The target is the heme-degrading monooxygenase HmoA from Trichococcus, possibly just one domain of it.

Target sequence: MFIQARKLSIARGFSEAAVNKFKTSTLLPQQPGFDSIETYLRSVNKESEEVLVLIKWDTKKDWQNWEKSDVHKAGHRIKKERPEYILGMEMSYYESF

Starting antibody Fv, numbered sequentially along each chain: VH: QVQLQESGAEVMKPGASVKISCKATGYSVYSYWTEWMKQRPGGGLEYIGEIDLKFGLLYYNEKFKGKATFTADTSSNTAYMQLSSLTSEDSAVYYCARQFGKGSYWGQGTTLTVSS VL: DIELTQSPATLSVTPGDSVSLSCRASQSVRIFFHWYQQKSHEPPRLLIKYVKYLESGIPSRFSGSGSGTDFTLSINSVETEDFGMYFCGQTSRDTTTFGGGTKLEIK

Predicted starting complex, target first:
């Protein structure tokens, strides 16, 4: 199991919009070795919320194949501006041991 | 669709307490926080505070600590604000609101008159 | 608390004019700044959130700009339905505060 973890800092009240935009704009469920997308919400303070998005893959190789795919690269070429309610993003990667 | 319906106008005596209700339709008061505002004659808006049931959070403007108390009931999908020890300074229109996310919505306002 | 100062207090215009309303914060509110409209006998409604993003259903003749401490609401070609009160508000840090309002009235 290989996990790409995205930690999003979101302006308060916009976490559903941020998650929905991500889920509706992805082709991940169709990719070989894709396992699941899980999302978790945490309150931070009056200004912001935090969303943890876990993208789970059967193997690291499956994730690498996706990262190199023409479909993934084409998605980056038409990338729109990040909504201002997304205040920041951190990436982390995990492997089962 | 989303609507916030407040309780009706109140006429109260000094020293009494009042409880204003804010019934939500189209969403759960558990899923989104409810804000409360005061508007005096002359139009100025003041934030009283908010209740967030999902995260168990209460925020009070310091000016209203001890004056206002927020509760909510998920079974009736209703938020409440109690105002205690009423004085003429509490005479105003009170709004509940849900802001941001899938839209911003305000109740119609509850007029409170405190007179001797 | 962060104080919001609106100017002018009253703005008298003819329908078709373009206008700007100013709001200044006593300290930076970053992007946590919003504009509200209130017509007579109605609750306030959100016009613009996070400086420049129009709320759903708000006409495109409304726009917001600014940053940090200085913010502007612009109305391009005022229509008769636009007359009323306009409030700025900020949601930075641990509380919300509002400006004193600008009355937009017919000349």

All structures here are computed rather than measured, so every effect on binding is a prediction.

Trial 1 combines VH E50→Q and VL R93→K. VH E50, in CDR-H2, forms salt bridges with target R12 and K46, while VL R93, in CDR-L3, has a backbone hydrogen bond with target E47. Following these mutations, the complex shows impaired predicted binding. The variant has no reliable pose. Losing the acid between two positive charges is the likelier cause, though the mutations are not separated.

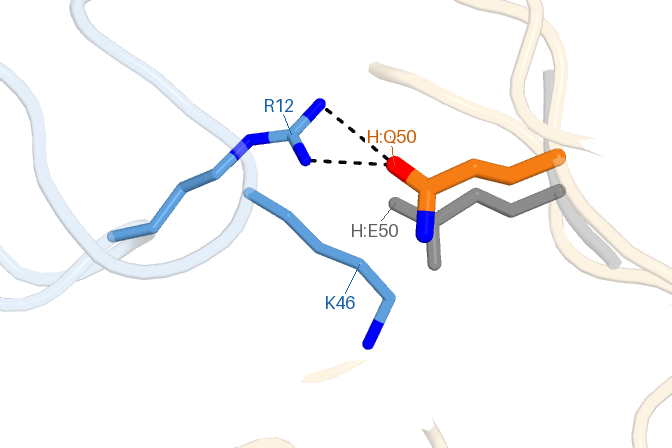
VH E50→Q beside target R12 and K46, with the old side chain in gray, the new one in orange and target residues in blue. Only one of the repeated predictions is pictured each time, with dashes for its possible hydrogen bonds; the text goes by what most predictions agree on, which may be fewer bonds.

Trial 2 makes VH Y32→E, W33→F and F100→P. In CDR-H1, VH Y32 hydrogen-bonds to target E16 and VH W33 rests against target R12 and G13. In CDR-H3, VH F100 contacts target F14. When it comes to this set, modelled binding gets worse. Where the antibody sits becomes uncertain. An acid near target E16, a smaller ring and a constrained backbone could each contribute.

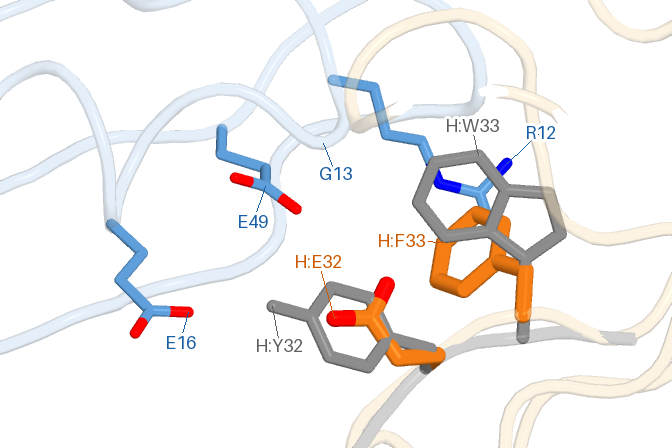
VH W33→F and Y32→E, laid onto the earlier design's pose, with target R12, G13, E16 and E49.

Trial 3 brings VH E50→L, F55→Y and K102→R. VH E50 pairs with target R12 and K46, VH F55 in CDR-H2 lies along target strand residues L41 to S43, and VH K102 in CDR-H3 forms a salt bridge with target E16. Computed against the starting design, the outcome is strongly negative for binding. No dependable pose emerges. The other two mutations are conservative, so suspicion again falls on removing the acid.

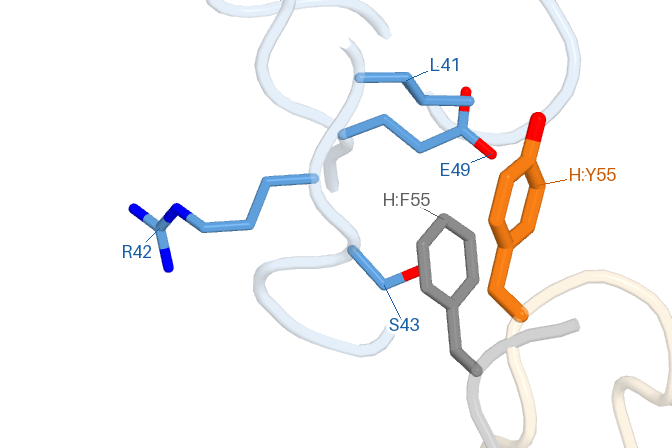
VH F55→Y with target L41, R42, S43 and E49.

Trial 4 makes VH D52→W, VL Y50→F and VL Y53→R. VH D52, in CDR-H2, has a salt bridge with target R12. In CDR-L2, VL Y50 touches target A11 and F14, and VL Y53 touches target E84. Following these mutations, the complex shows improved predicted binding, and all three are carried forward.

VH W52 meets target V44, VH E35 picks up a salt bridge with target R12, and VL F50 keeps the tyrosine's contacts. VL R53 lies against target F14 and Y85 and replaces VL K52 as the charge partner of target E84. Arginine's flat, charged end plausibly suits this mix of rings and an acid, but the credit cannot be divided.

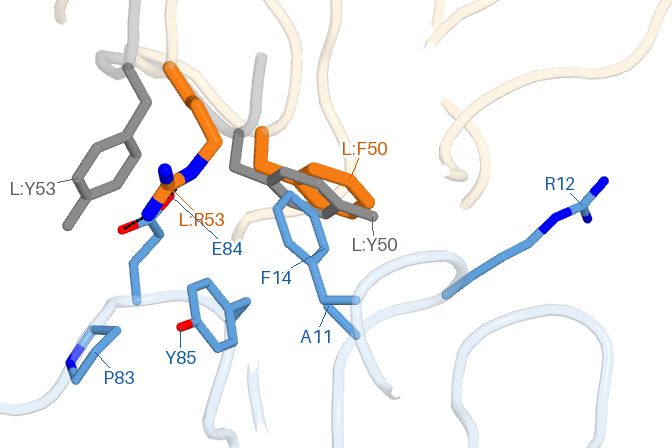
VL Y53→R and Y50→F with target A11, R12, F14, P83, E84 and Y85.

Trial 5 tries VH S31→D, VH W52→D and VL R53→Y. VH S31 has no lasting target contact, VH W52 touches target V44, and VL R53 engages target F14, E84 and Y85. Here, binding is expected to get worse than in the best design so far. VH D31 also finds no steady partner. VH D52 regains target R12 as VH E35 loses it, and VL Y53 merely touches target E84. This suggests that at least one of the two reversed mutations was helping.

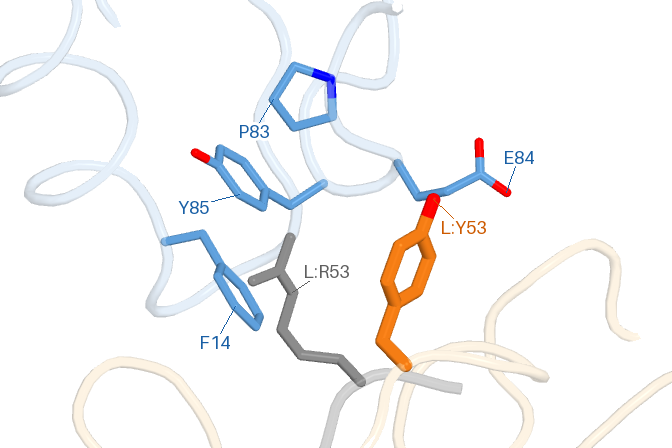
VL R53→Y with target F14, P83, E84 and Y85.

Trial 6 combines VH Y59→F, VL R30→K and VL F32→M. VH Y59, in CDR-H2, lies against target K46 and hydrogen-bonds to its backbone. In CDR-L1, VL R30 forms a salt bridge with target E47, and VL F32 covers target E47 and L87. Computed against the best design so far, the result is strongly negative for binding. The complex cannot be placed with confidence. Each swap looks mild, but together they remove a hydroxyl, a guanidinium group and a ring around one target loop, which probably needs a close fit.

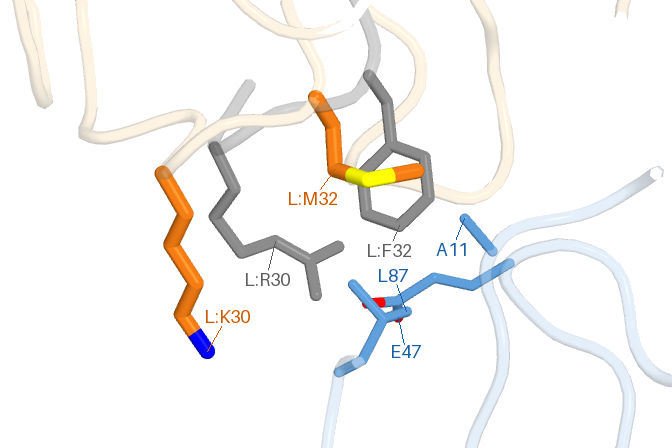
VL F32→M and R30→K with target A11, E47 and L87.

Trial 7 is VH F55→W alone. The phenylalanine now touches target L41 and V44. Following this mutation, the complex shows improved predicted binding, and the tryptophan is kept. It spans the target strand from L41 through V44. The broader ring likely buries more surface, outweighing a lost hydrogen bond between VL S92 and target E47.

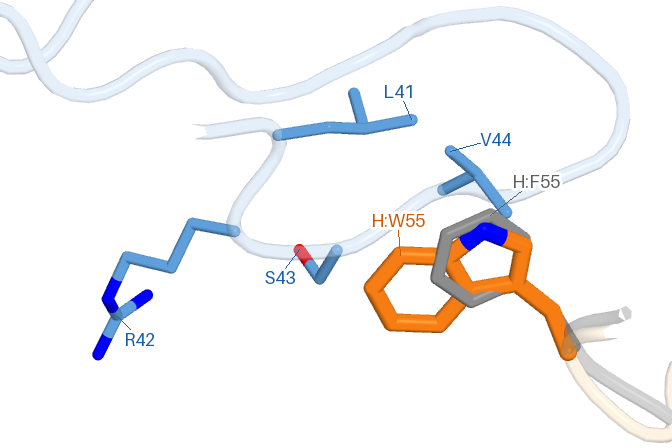
VH F55→W with target L41, R42, S43 and V44.

Trial 8 pairs VH W55→F with VL R53→Y. The tryptophan covers target L41 to V44, and the arginine meets target F14, E84 and Y85. With this pair, modelled binding gets worse. VH F55 reaches only target L41 and S43, and VH W52 and L57 lose target V44. VL Y53 touches only target E84, whose salt bridge returns to VL K52. Thinner packing at both sites may explain the decline.

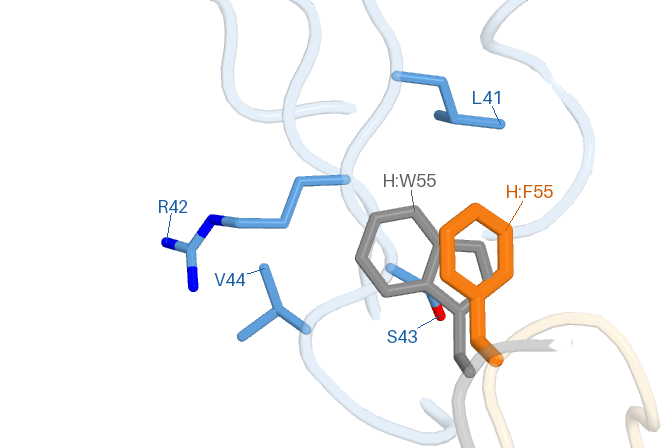
VH W55→F with target L41, R42, S43 and V44.

Trial 9 makes VH W52→L and VL I31→W. VH W52 contacts target V44, and VL I31, in CDR-L1, contacts target L87. Computed against the best design so far, the outcome is strongly negative for binding. Both new residues keep the same partners, while VH F100 loses its contact with target R12. The contacts hardly explain so large a drop, though tryptophan may be too bulky beside target L87.

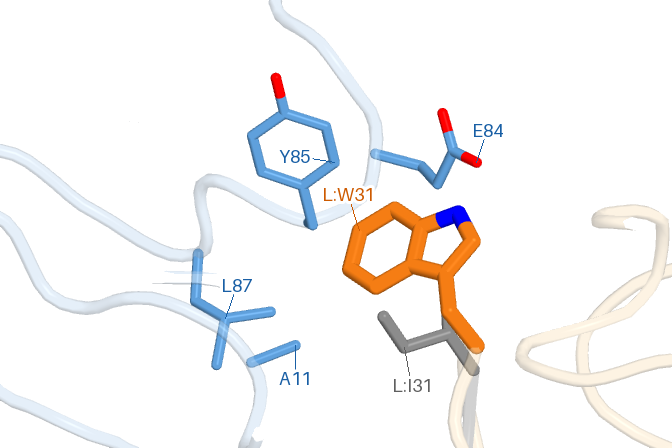
VL I31→W with target A11, E84, Y85 and L87.

Trial 10 is VL K49→M, at a framework position that touches target F14. Following this mutation, predicted binding is essentially unchanged, and the lysine stays. Methionine makes the same contact, which suggests that the hydrocarbon portion matters more than the charge. Elsewhere, VH W33 shifts from target N45 and K46 to G13, and VH E35 loses its salt bridge, with no evident net cost.

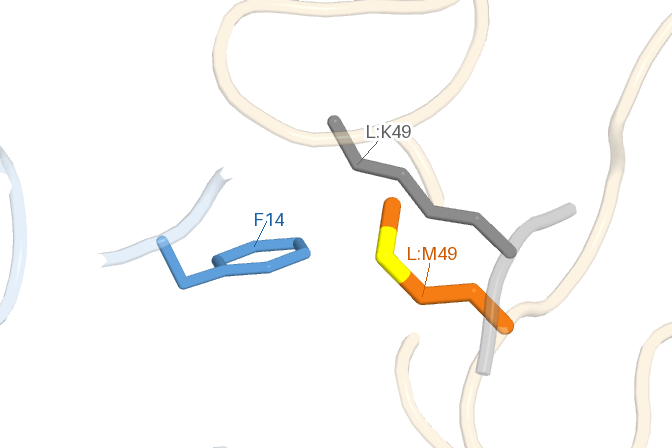
VL K49→M with target F14.

Trial 11 combines VH Y32→W, VL D94→G and VL T96→R. VH Y32 only grazes target R12, G13 and E49. In CDR-L3, VL D94 brushes target K46 and VL T96 hydrogen-bonds to it. For this set, binding is expected to get much worse. The modelled pose is unreliable. Removing an acid and adding a positive charge beside target K46 could repel it, although the larger VH ring may also interfere.

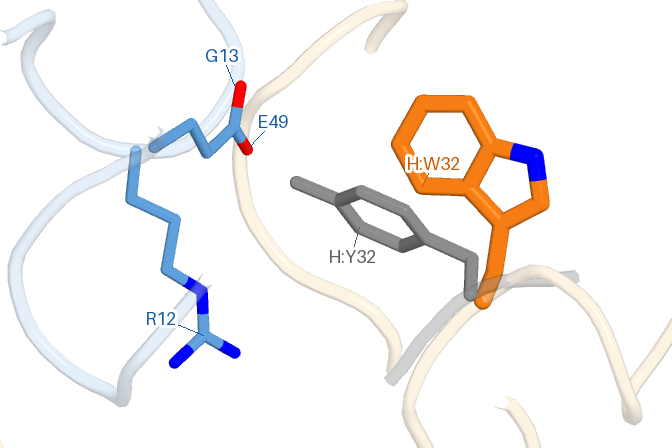
VH Y32→W, laid onto the earlier design's pose, with target R12, G13 and E49.

Trial 12 pairs VH W52→L with VL F50→Y. The tryptophan touches target V44, and the phenylalanine touches target A11 and F14. Computed against the best design so far, the outcome is positive for binding, and both mutations are carried forward.

VH L52 makes only glancing contact with target S43. VL Y50 keeps its packing and adds a hydrogen bond to the backbone of target R12, a plausible source of the gain. Since leucine is tolerated here, VL I31→W becomes the main suspect in trial 9.

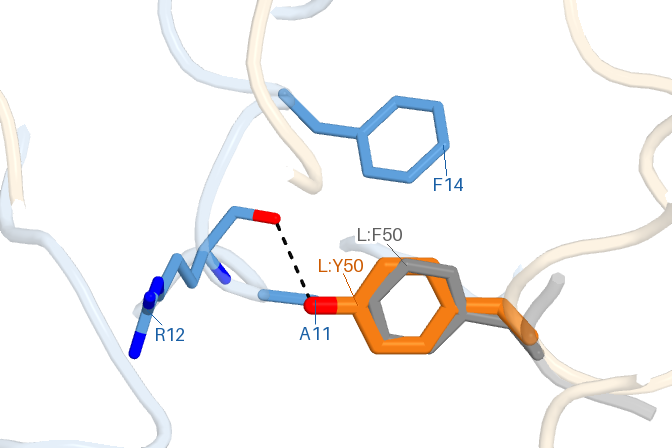
VL F50→Y with target A11, R12 and F14.

Trial 13 is VL F32→V, replacing the ring that lies against target E47 and L87. Following this mutation, the complex shows severely impaired predicted binding. It no longer settles into a trustworthy pose. Valine is probably too short to cover both residues, and a need for the ring would also fit the methionine in trial 6.

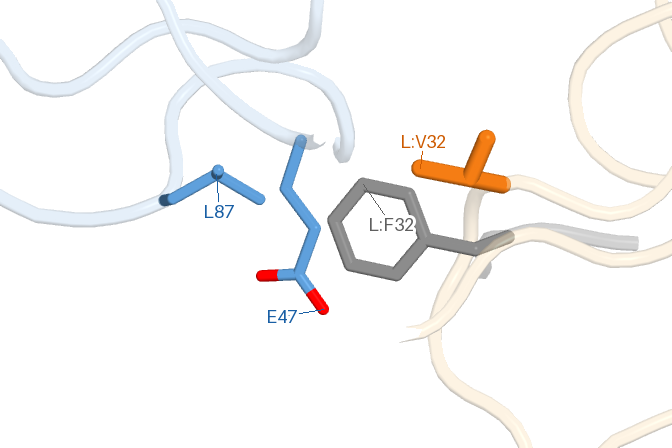
VL F32→V, laid onto the earlier design's pose, with target E47 and L87.

Trial 14 is VH E50→Y, at the glutamate that bridges target R12 and K46. When it comes to this mutation, modelled binding gets much worse. The pose is again uncertain. Tyrosine, like the glutamine and leucine tried earlier, cannot offset the two positive charges, so the negative charge appears to be what this position needs.

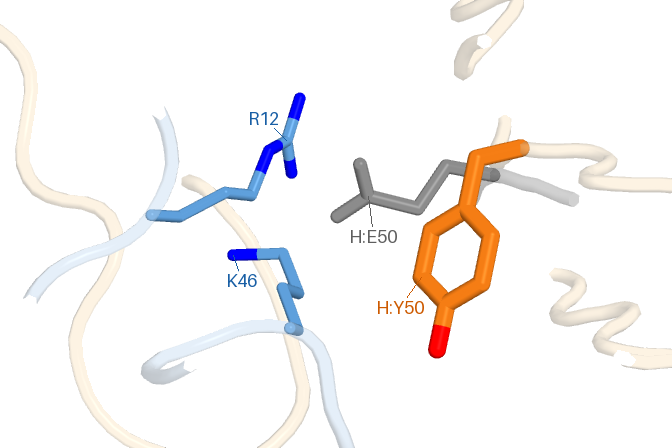
VH E50→Y with target R12 and K46.

Trial 15 is VH L52→N, where the leucine just skims target S43. Computed against the best design so far, the outcome is about flat for binding, and the leucine stays. Asparagine makes the same faint contact, suggesting that polarity matters little for a side chain of this size here.

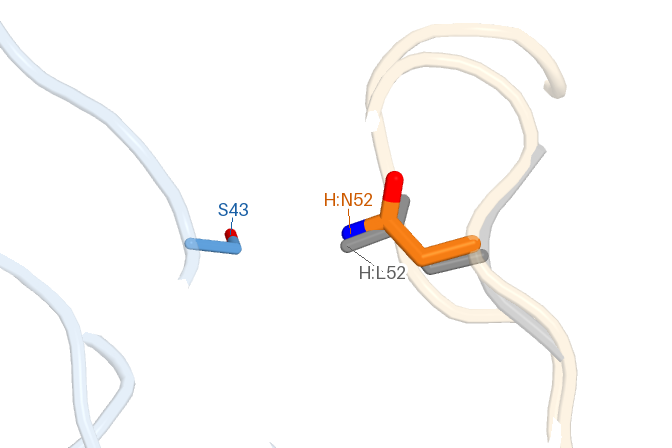
VH L52→N with target S43.

The best design overall comes from trial 12 and differs from the start by VH D52→L, VH F55→W and VL Y53→R. It is predicted to bind far better than the starting design, with moderate confidence in the modelled interface.

Final sequences: VH: QVQLQESGAEVMKPGASVKISCKATGYSVYSYWTEWMKQRPGGGLEYIGEILLKWGLLYYNEKFKGKATFTADTSSNTAYMQLSSLTSEDSAVYYCARQFGKGSYWGQGTTLTVSS VL: DIELTQSPATLSVTPGDSVSLSCRASQSVRIFFHWYQQKSHEPPRLLIKYVKRLESGIPSRFSGSGSGTDFTLSINSVETEDFGMYFCGQTSRDTTTFGGGTKLEIK

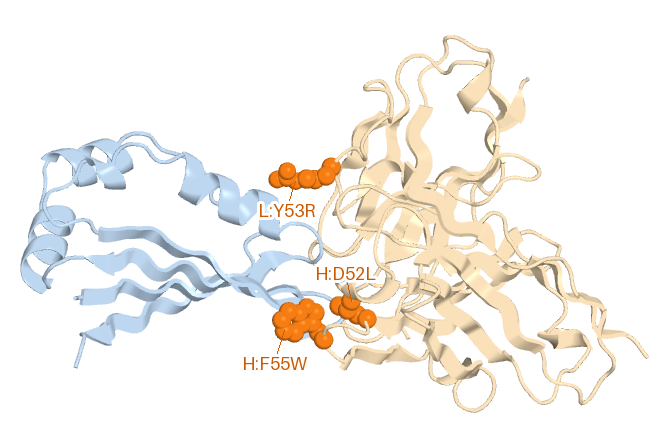
The whole final complex, with the target in pale blue, the binder in pale orange and side chains that differ from the start as orange spheres.

Against this target, the predictions favor an acid at VH 50 between target R12 and K46, an aromatic ring at VL 32 over target E47 and L87, and tryptophan at VH 55 along the target strand around R42 and S43. These positions have the clearest support, from single mutations. Combined mutations also point to arginine at VL 53 for target F14, E84 and Y85, and tyrosine at VL 50 for packing plus a hydrogen bond to the target backbone. VL 49 accepts lysine or methionine, and VH 52 leucine or asparagine.

The predictions argue against neutralizing VH 50 or shrinking VL 32. More tentatively, they disfavor bulk at VL 31, positive charge next to target K46, and disturbing VH W33, VH Y59, VL R30 or VL T96, which were changed only alongside other residues.